Student: What are we starting from, and how does it sit?

Tutor: A helical minibinder of 92 residues against putative replication factor A protein 3 from Hamiltosporidium magnivora. Every structure and binding change here is a computed prediction, not an observation.

Student: The target sequence is: MFINKDSLKNHINETVQIIGKVSRIEPPLIFLNTPEGDIKVTFVNLHKYTKSYICVTGKVQQDLTIQEIHVDHMGDNFDVEVYERIDK

The starting binder is: SIFDKSVENKSDEEAFEILVEKMKSKNFREKTIKAALELIDKFKKEGNKEYVAAAIWMNFAARNADDITLMSKERLGEAYKKFIEGIVKLNQ

Co-folded model of the target and the binder:
Amino acid sequence: MFINKDSLKNHINETVQIIGKVSRIEPPLIFLNTPEGDIKVTFVNLHKYTKSYICVTGKVQQDLTIQEIHVDHMGDNFDVEVYERIDK
Amino acid sequence: SIFDKSVENKSDEEAFEILVEKMKSKNFREKTIKAALELIDKFKKEGNKEYVAAAIWMNFAARNADDITLMSKERLGEAYKKFIEGIVKLNQ
Repeated sequence: MFINKDSLKNHINETVQIIGKVSRIEPPLIFLNTPEGDIKVTFVNLHKYTKSYICVTGKVQQDLTIQEIHVDHMGDNFDVEVYERIDK
Repeated sequence: SIFDKSVENKSDEEAFEILVEKMKSKNFREKTIKAALELIDKFKKEGNKEYVAAAIWMNFAARNADDITLMSKERLGEAYKKFIEGIVKLNQ
């Protein structure tokens, strides 16, 4: 299920999917930039992040950070306009 | 229809293997992109986030099909089965 930053509080302890770009790395955190702002993600493995979109699958914590489970690299052929049209 | 309903009965890994073979066809890729958009438009209004998510992943897979074997088998296998389920519902 894809969610946005504003919905994080409704999904505490749930596994969710969020797509964005890494704006900052401050171990053990990455900052995932989204239209609603940055989301803090506690990473498991530090990936080679480019300017391309990634999808973080992770568990929403009580402090509204996301604990990483999996990262998918969306590359240069991700249809961001379609993604932005869905309700999150 | 090029969308085979029987995939719903497959394991995630079996569904992924079928998907990899089908994505060799440019016609299948094009039809998948179009069907994913229709699925999104139909089911976003109904709040059916599972079909919408499946359509997002299928759209991505079709647009990046040359690299599909580098993608998550479990994610795409599950997405493909859910996508077919959604296509069946779209035609009801």

Which parts meet?

Tutor: The binder's helix 4 lays Ile56, Trp57 and Phe60 across a hydrophobic patch that includes target Phe2, Met74, Phe78 and Val82. Around it, binder Asp41 pairs with target Arg85, and binder Arg75 with target Asp72. Each trial alters the best design so far, the parent.

Student: If the binder carried Glu46Lys, would it bind more strongly?

Tutor: Yes, it is predicted to, and this becomes the parent. Neither side chain at this helix 3 position touches the target steadily. Elsewhere, binder Leu37 gains target Glu81 and Arg85, while binder Trp57 loses its hydrogen bond to target Gln17. Any benefit seems indirect.

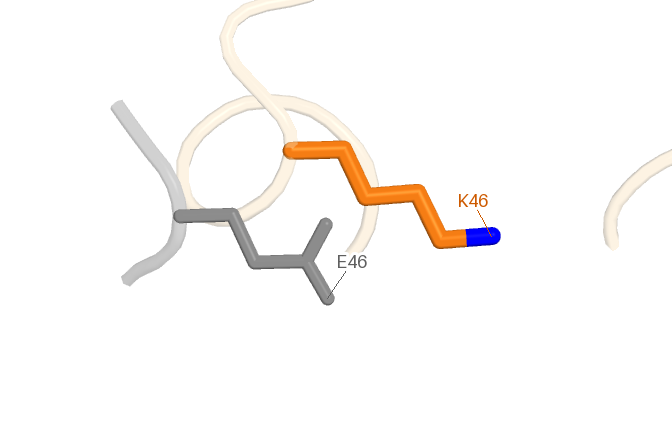
Glu46Lys, with the old side chain gray and the new one orange; target residues, blue in close-ups, are too distant to be drawn. Only one of the repeated predictions is pictured each time, with dashes for its possible hydrogen bonds; a bond that most other predictions lack is treated as absent in the text.

Student: Does Met71Phe do anything to binding?

Tutor: Yes, it strengthens predicted binding and is carried forward. This loop residue keeps its contact with target Met74 and adds His73, which binder Leu70 now meets too. A flat, rigid ring probably covers that surface better.

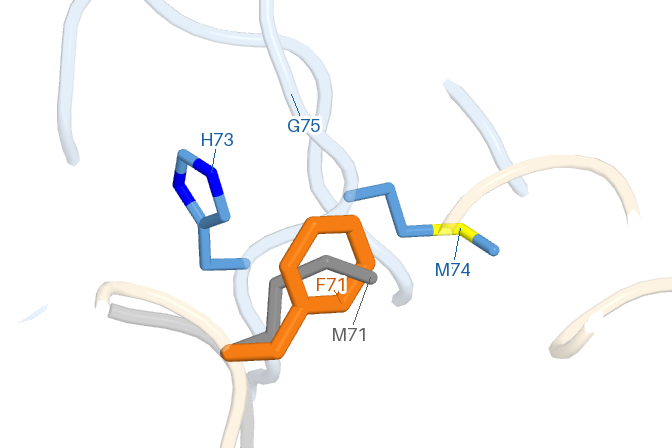
Met71Phe with target His73, Met74 and Gly75.

Student: Would skipping Asn59Trp mean missing a better binder?

Tutor: No, predicted binding falls sharply. Asn59, in helix 4, hydrogen-bonds to target Asp79 and touches Val82. With tryptophan, no reliable bound arrangement emerges, perhaps because the rings cannot fit.

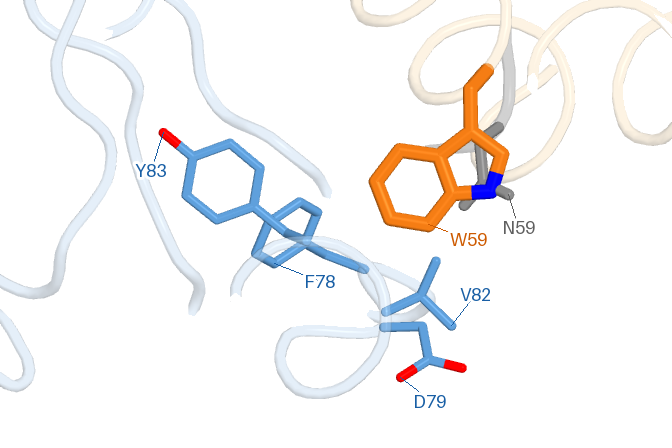
Asn59Trp with target Phe78, Asp79, Val82 and Tyr83.

Student: Would Lys49Ser with Phe60Tyr strengthen binding?

Tutor: No, the model has it weakening. In helix 4, Ser49 loses the lysine's contact with target Met1. Tyr60 hydrogen-bonds to the backbone of target His73 but gives up Ile19, and helix 3 loses contacts with the target's helix. This trial alone cannot apportion the blame.

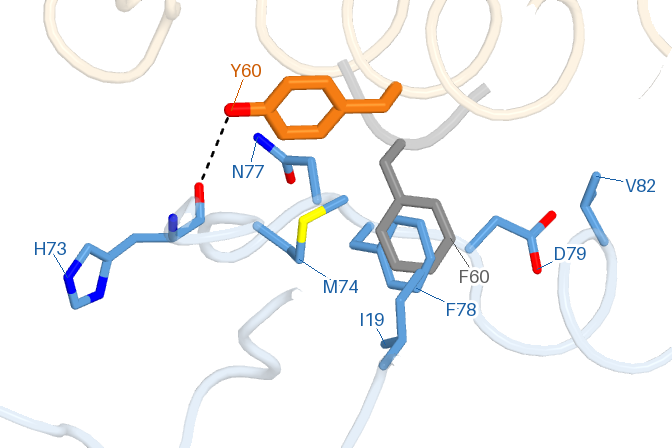
Phe60Tyr with target Ile19, His73, Met74 and Phe78.

Student: Do Ala53Leu and Leu70Met together have any effect?

Tutor: Yes, a large predicted loss. In the parent, Ala53 in helix 4 rests against target Phe2, and Leu70 against target His73. The variant cannot be placed with confidence. Leucine may crowd Phe2, but either substitution could be responsible.

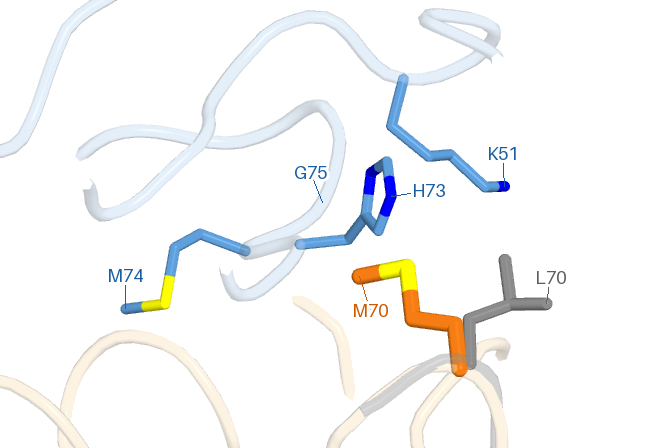
Leu70Met with target Lys51, His73 and Met74.

Student: Would I miss an improvement by dropping Lys49Ser on its own?

Tutor: No, it is expected to bind about the same, so the parent stays. Here serine touches target Met1, as lysine does, so the long, charged side chain seems dispensable. That points to Phe60Tyr as the trouble in the earlier pair.

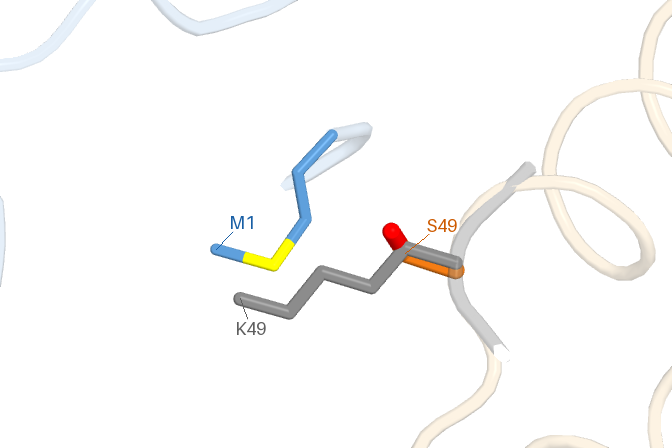
Lys49Ser with target Met1.

Student: With Leu37Pro and Asn59Ala, would binding get stronger?

Tutor: Yes, according to the prediction, and both enter the parent. Pro37, in helix 3, keeps the leucine's contacts with target Glu81, Val82 and Arg85, and its backbone now hydrogen-bonds to Arg85. Ala59 gives up the hydrogen bond to target Asp79 but still touches Val82. Compact residues may let the helices settle closer, though neither substitution can be credited alone.

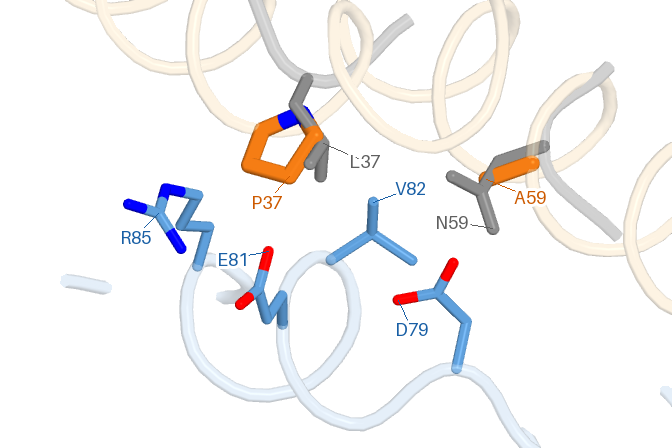
Leu37Pro and Asn59Ala with target Asp79, Glu81, Val82 and Arg85.

Student: Does Ala36Val matter at all?

Tutor: Yes, it greatly weakens modelled binding. Both residues only graze target Val82, but neighboring Pro37 loses its snug fit against target Glu81, Val82 and Arg85. The branched valine may distort or displace helix 3.

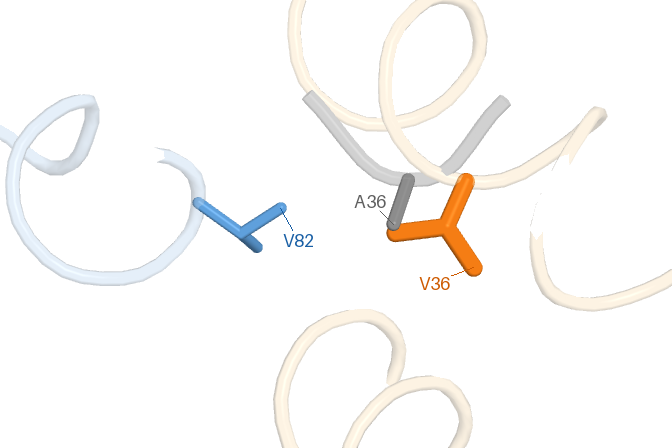
Ala36Val with target Val82.

Student: Is there a better binder to miss in Ile40Tyr with Phe60Ile?

Tutor: No, predicted binding is far worse, with no dependable complex. The parent's Ile40, in helix 3, lies against target Val82 and Arg85, while Phe60 spans target Ile19, Met74, Phe78, Asp79 and Val82. Tyrosine may overfill one site, or isoleucine underfill the other.

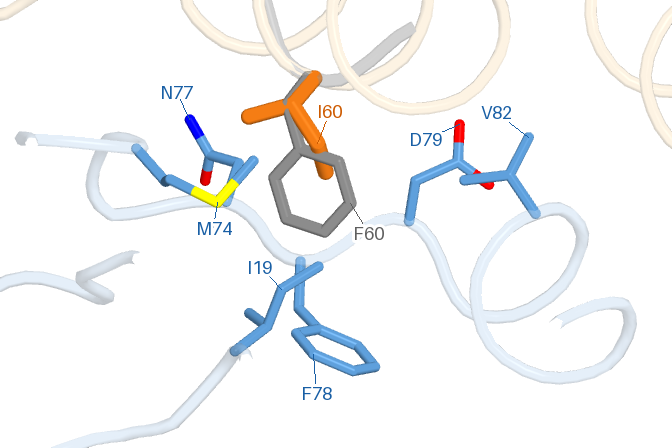
Phe60Ile, laid onto the parent's pose, with target Ile19, Met74, Phe78 and Val82.

Student: Would Leu70Phe tighten binding?

Tutor: No, computed binding stays about the same, and leucine remains. The ring only brushes target His73, which leucine rests against, so extra bulk apparently buys nothing in this loop.

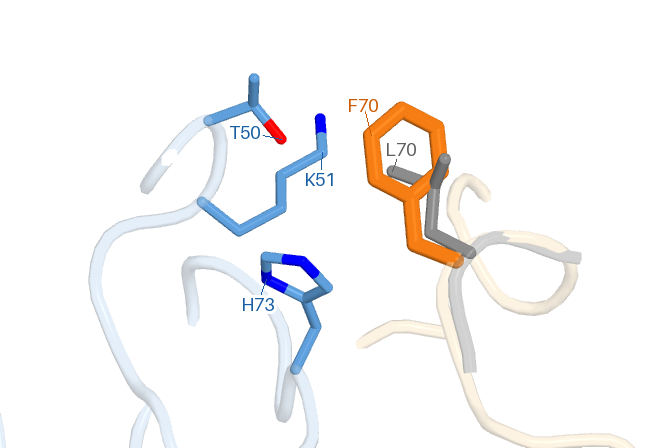
Leu70Phe with target Thr50, Lys51 and His73.

Student: Does Asp41Phe change anything?

Tutor: Yes, predicted binding drops steeply. Asp41, in helix 3, forms a salt bridge with target Arg85. Phenylalanine cannot supply that negative charge, which may be why the model finds no convincing placement.

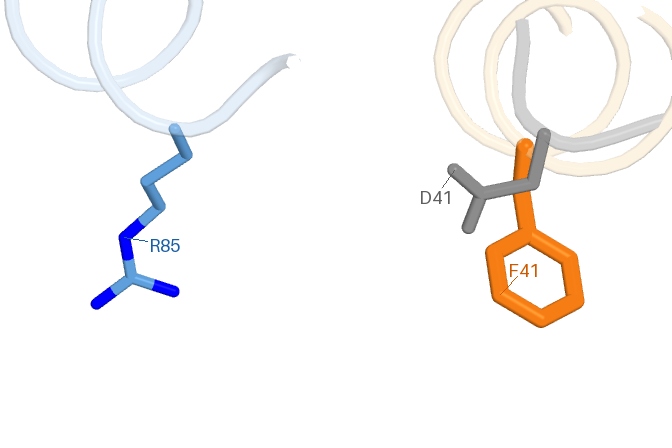
Asp41Phe with target Arg85.

Student: Would leaving out Phe60Tyr alone cost us a better binder?

Tutor: No, it is predicted to bind far worse. Tyr60 leaves the phenylalanine's pocket for a different patch, target Phe43 and Leu46, and binder Pro37 loses its hydrogen bond to target Arg85. Both tyrosine variants suggest the hydrophobic pocket accommodates a hydroxyl poorly.

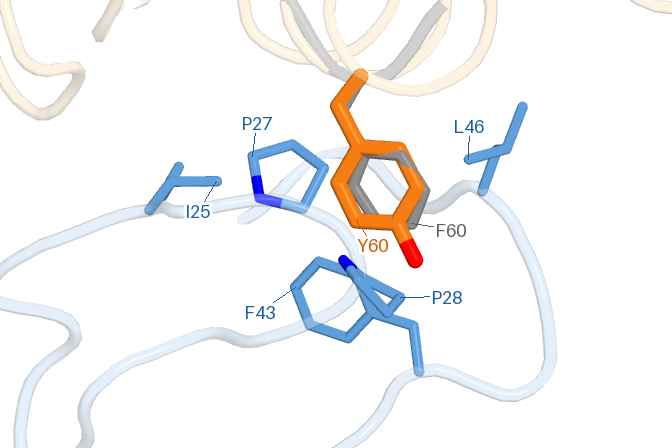
Phe60Tyr, with the old binder laid onto the new pose, near target Ile25, Phe43 and Leu46.

Student: If the binder carried Ala36Gly, would it hold more tightly?

Tutor: No, the prediction is much weaker, with no trustworthy pose. Alanine's faint contact with target Val82 hardly explains that. It favors a helix more than glycine or valine does, so its role may be structural.

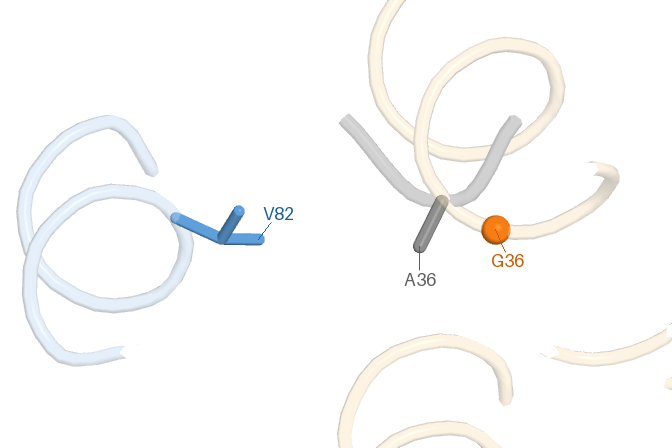
Ala36Gly with target Val82.

Student: Do Arg63Ala and Arg75Tyr together affect binding?

Tutor: Yes, they severely weaken it in the model, leaving the placement uncertain. Arg63, in helix 4, has a salt bridge to target Asp79 and a backbone hydrogen bond with Asn77. Arg75, in helix 5, pairs with target Asp72 and hydrogen-bonds to Thr57. Both positive charges go at once, so their shares are unknown.

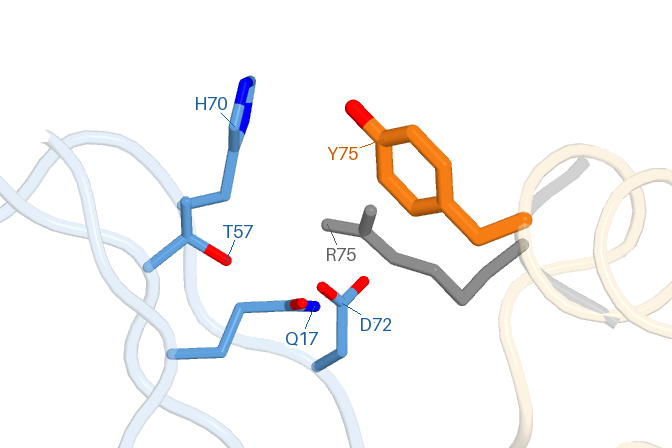
Arg75Tyr, laid onto the parent's pose, with target Gln17, Thr57, His70 and Asp72.

Student: Would passing over Ala59Ile lose a stronger binder?

Tutor: No, predicted binding collapses, and no clear pose remains. Alanine fits against target Val82. Since asparagine is accommodated but isoleucine and tryptophan are not, this spot seems to exclude bulky hydrophobic side chains.

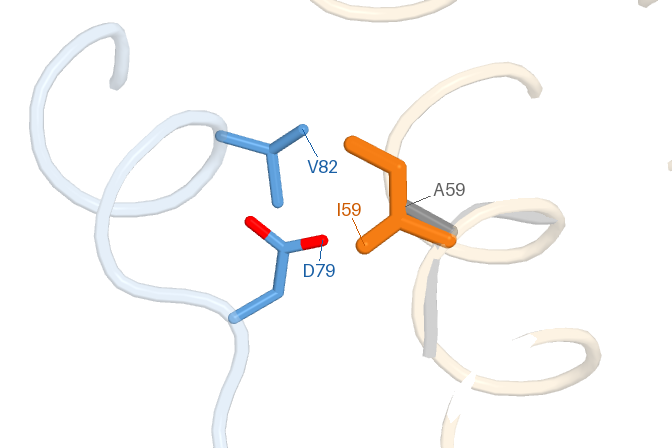
Ala59Ile, laid onto the parent's pose, with target Asp79 and Val82.

Student: Would Leu70Glu improve binding?

Tutor: No, it is expected to weaken greatly, and the model cannot settle on a complex. Leucine's nonpolar contact with target His73 is traded for a charge that may be costly to bury, or be repelled by the target's aspartates.

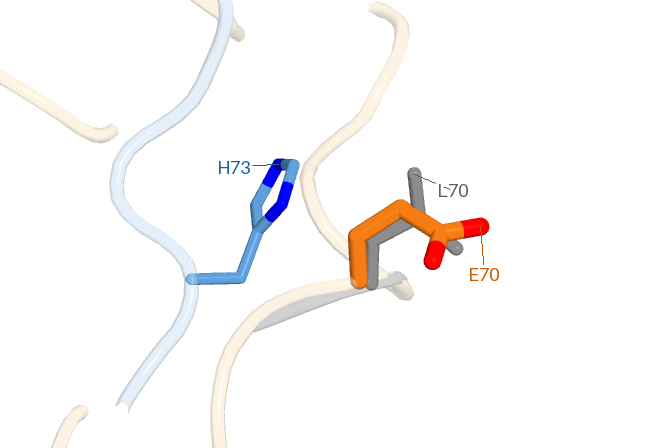
Leu70Glu, laid onto the parent's pose, with target His73.

Student: Does Arg75Ile make any difference?

Tutor: Yes, predicted binding is far weaker, with no reliable docking. Isoleucine can make neither the salt bridge to target Asp72 nor the hydrogen bond to Thr57. Unlike the earlier pair, this shows that replacing Arg75 is damaging by itself.

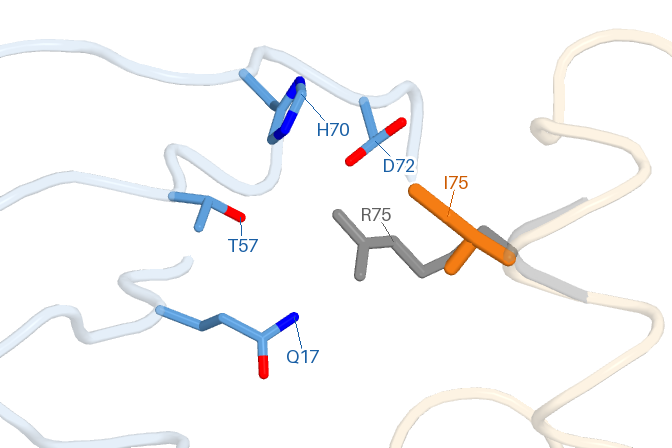
Arg75Ile, laid onto the parent's pose, with target Gln17, Thr57, His70 and Asp72.

Student: Which design comes out best?

Tutor: The one carrying Leu37Pro, Glu46Lys, Asn59Ala and Met71Phe. It is predicted to bind far better than the start, with a confidently modelled interface.

Its sequence is: SIFDKSVENKSDEEAFEILVEKMKSKNFREKTIKAAPELIDKFKKKGNKEYVAAAIWMAFAARNADDITLFSKERLGEAYKKFIEGIVKLNQ

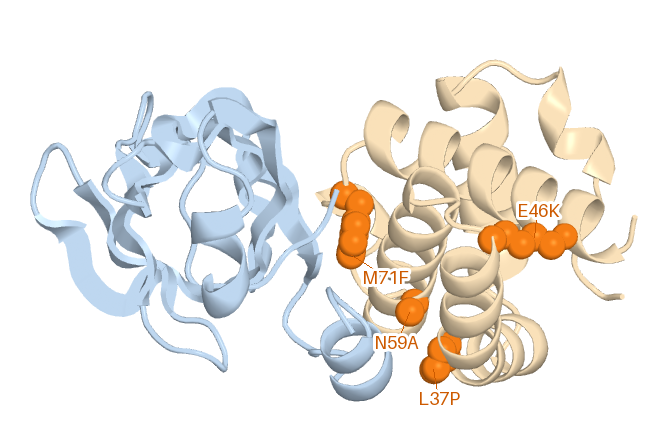
The final complex, with the target pale blue, the binder pale orange and side chains that differ from the start as orange spheres.

Student: So what does this target want from a binder?

Tutor: The predictions favor a hydrophobic center, with binder Ile56, Trp57 and Phe60 covering target Phe2, Met74, Phe78 and Val82. Beside it, they favor binder Phe71 and a nonpolar residue at 70 against target His73, and the Pro37 and Ala59 pair with Ile40 against target Val82. Around the rim they favor complementary charges: binder Asp41 for target Arg85, binder Arg75 for target Asp72 and, less certainly, binder Arg63 for target Asp79. Binder Lys46 seems to help indirectly, while position 49 tolerates serine. They argue against a hydroxyl at binder position 60, bulk at 59, a negative charge at 70, valine or glycine at 36, and hydrophobic replacements for the charges at 41 and 75.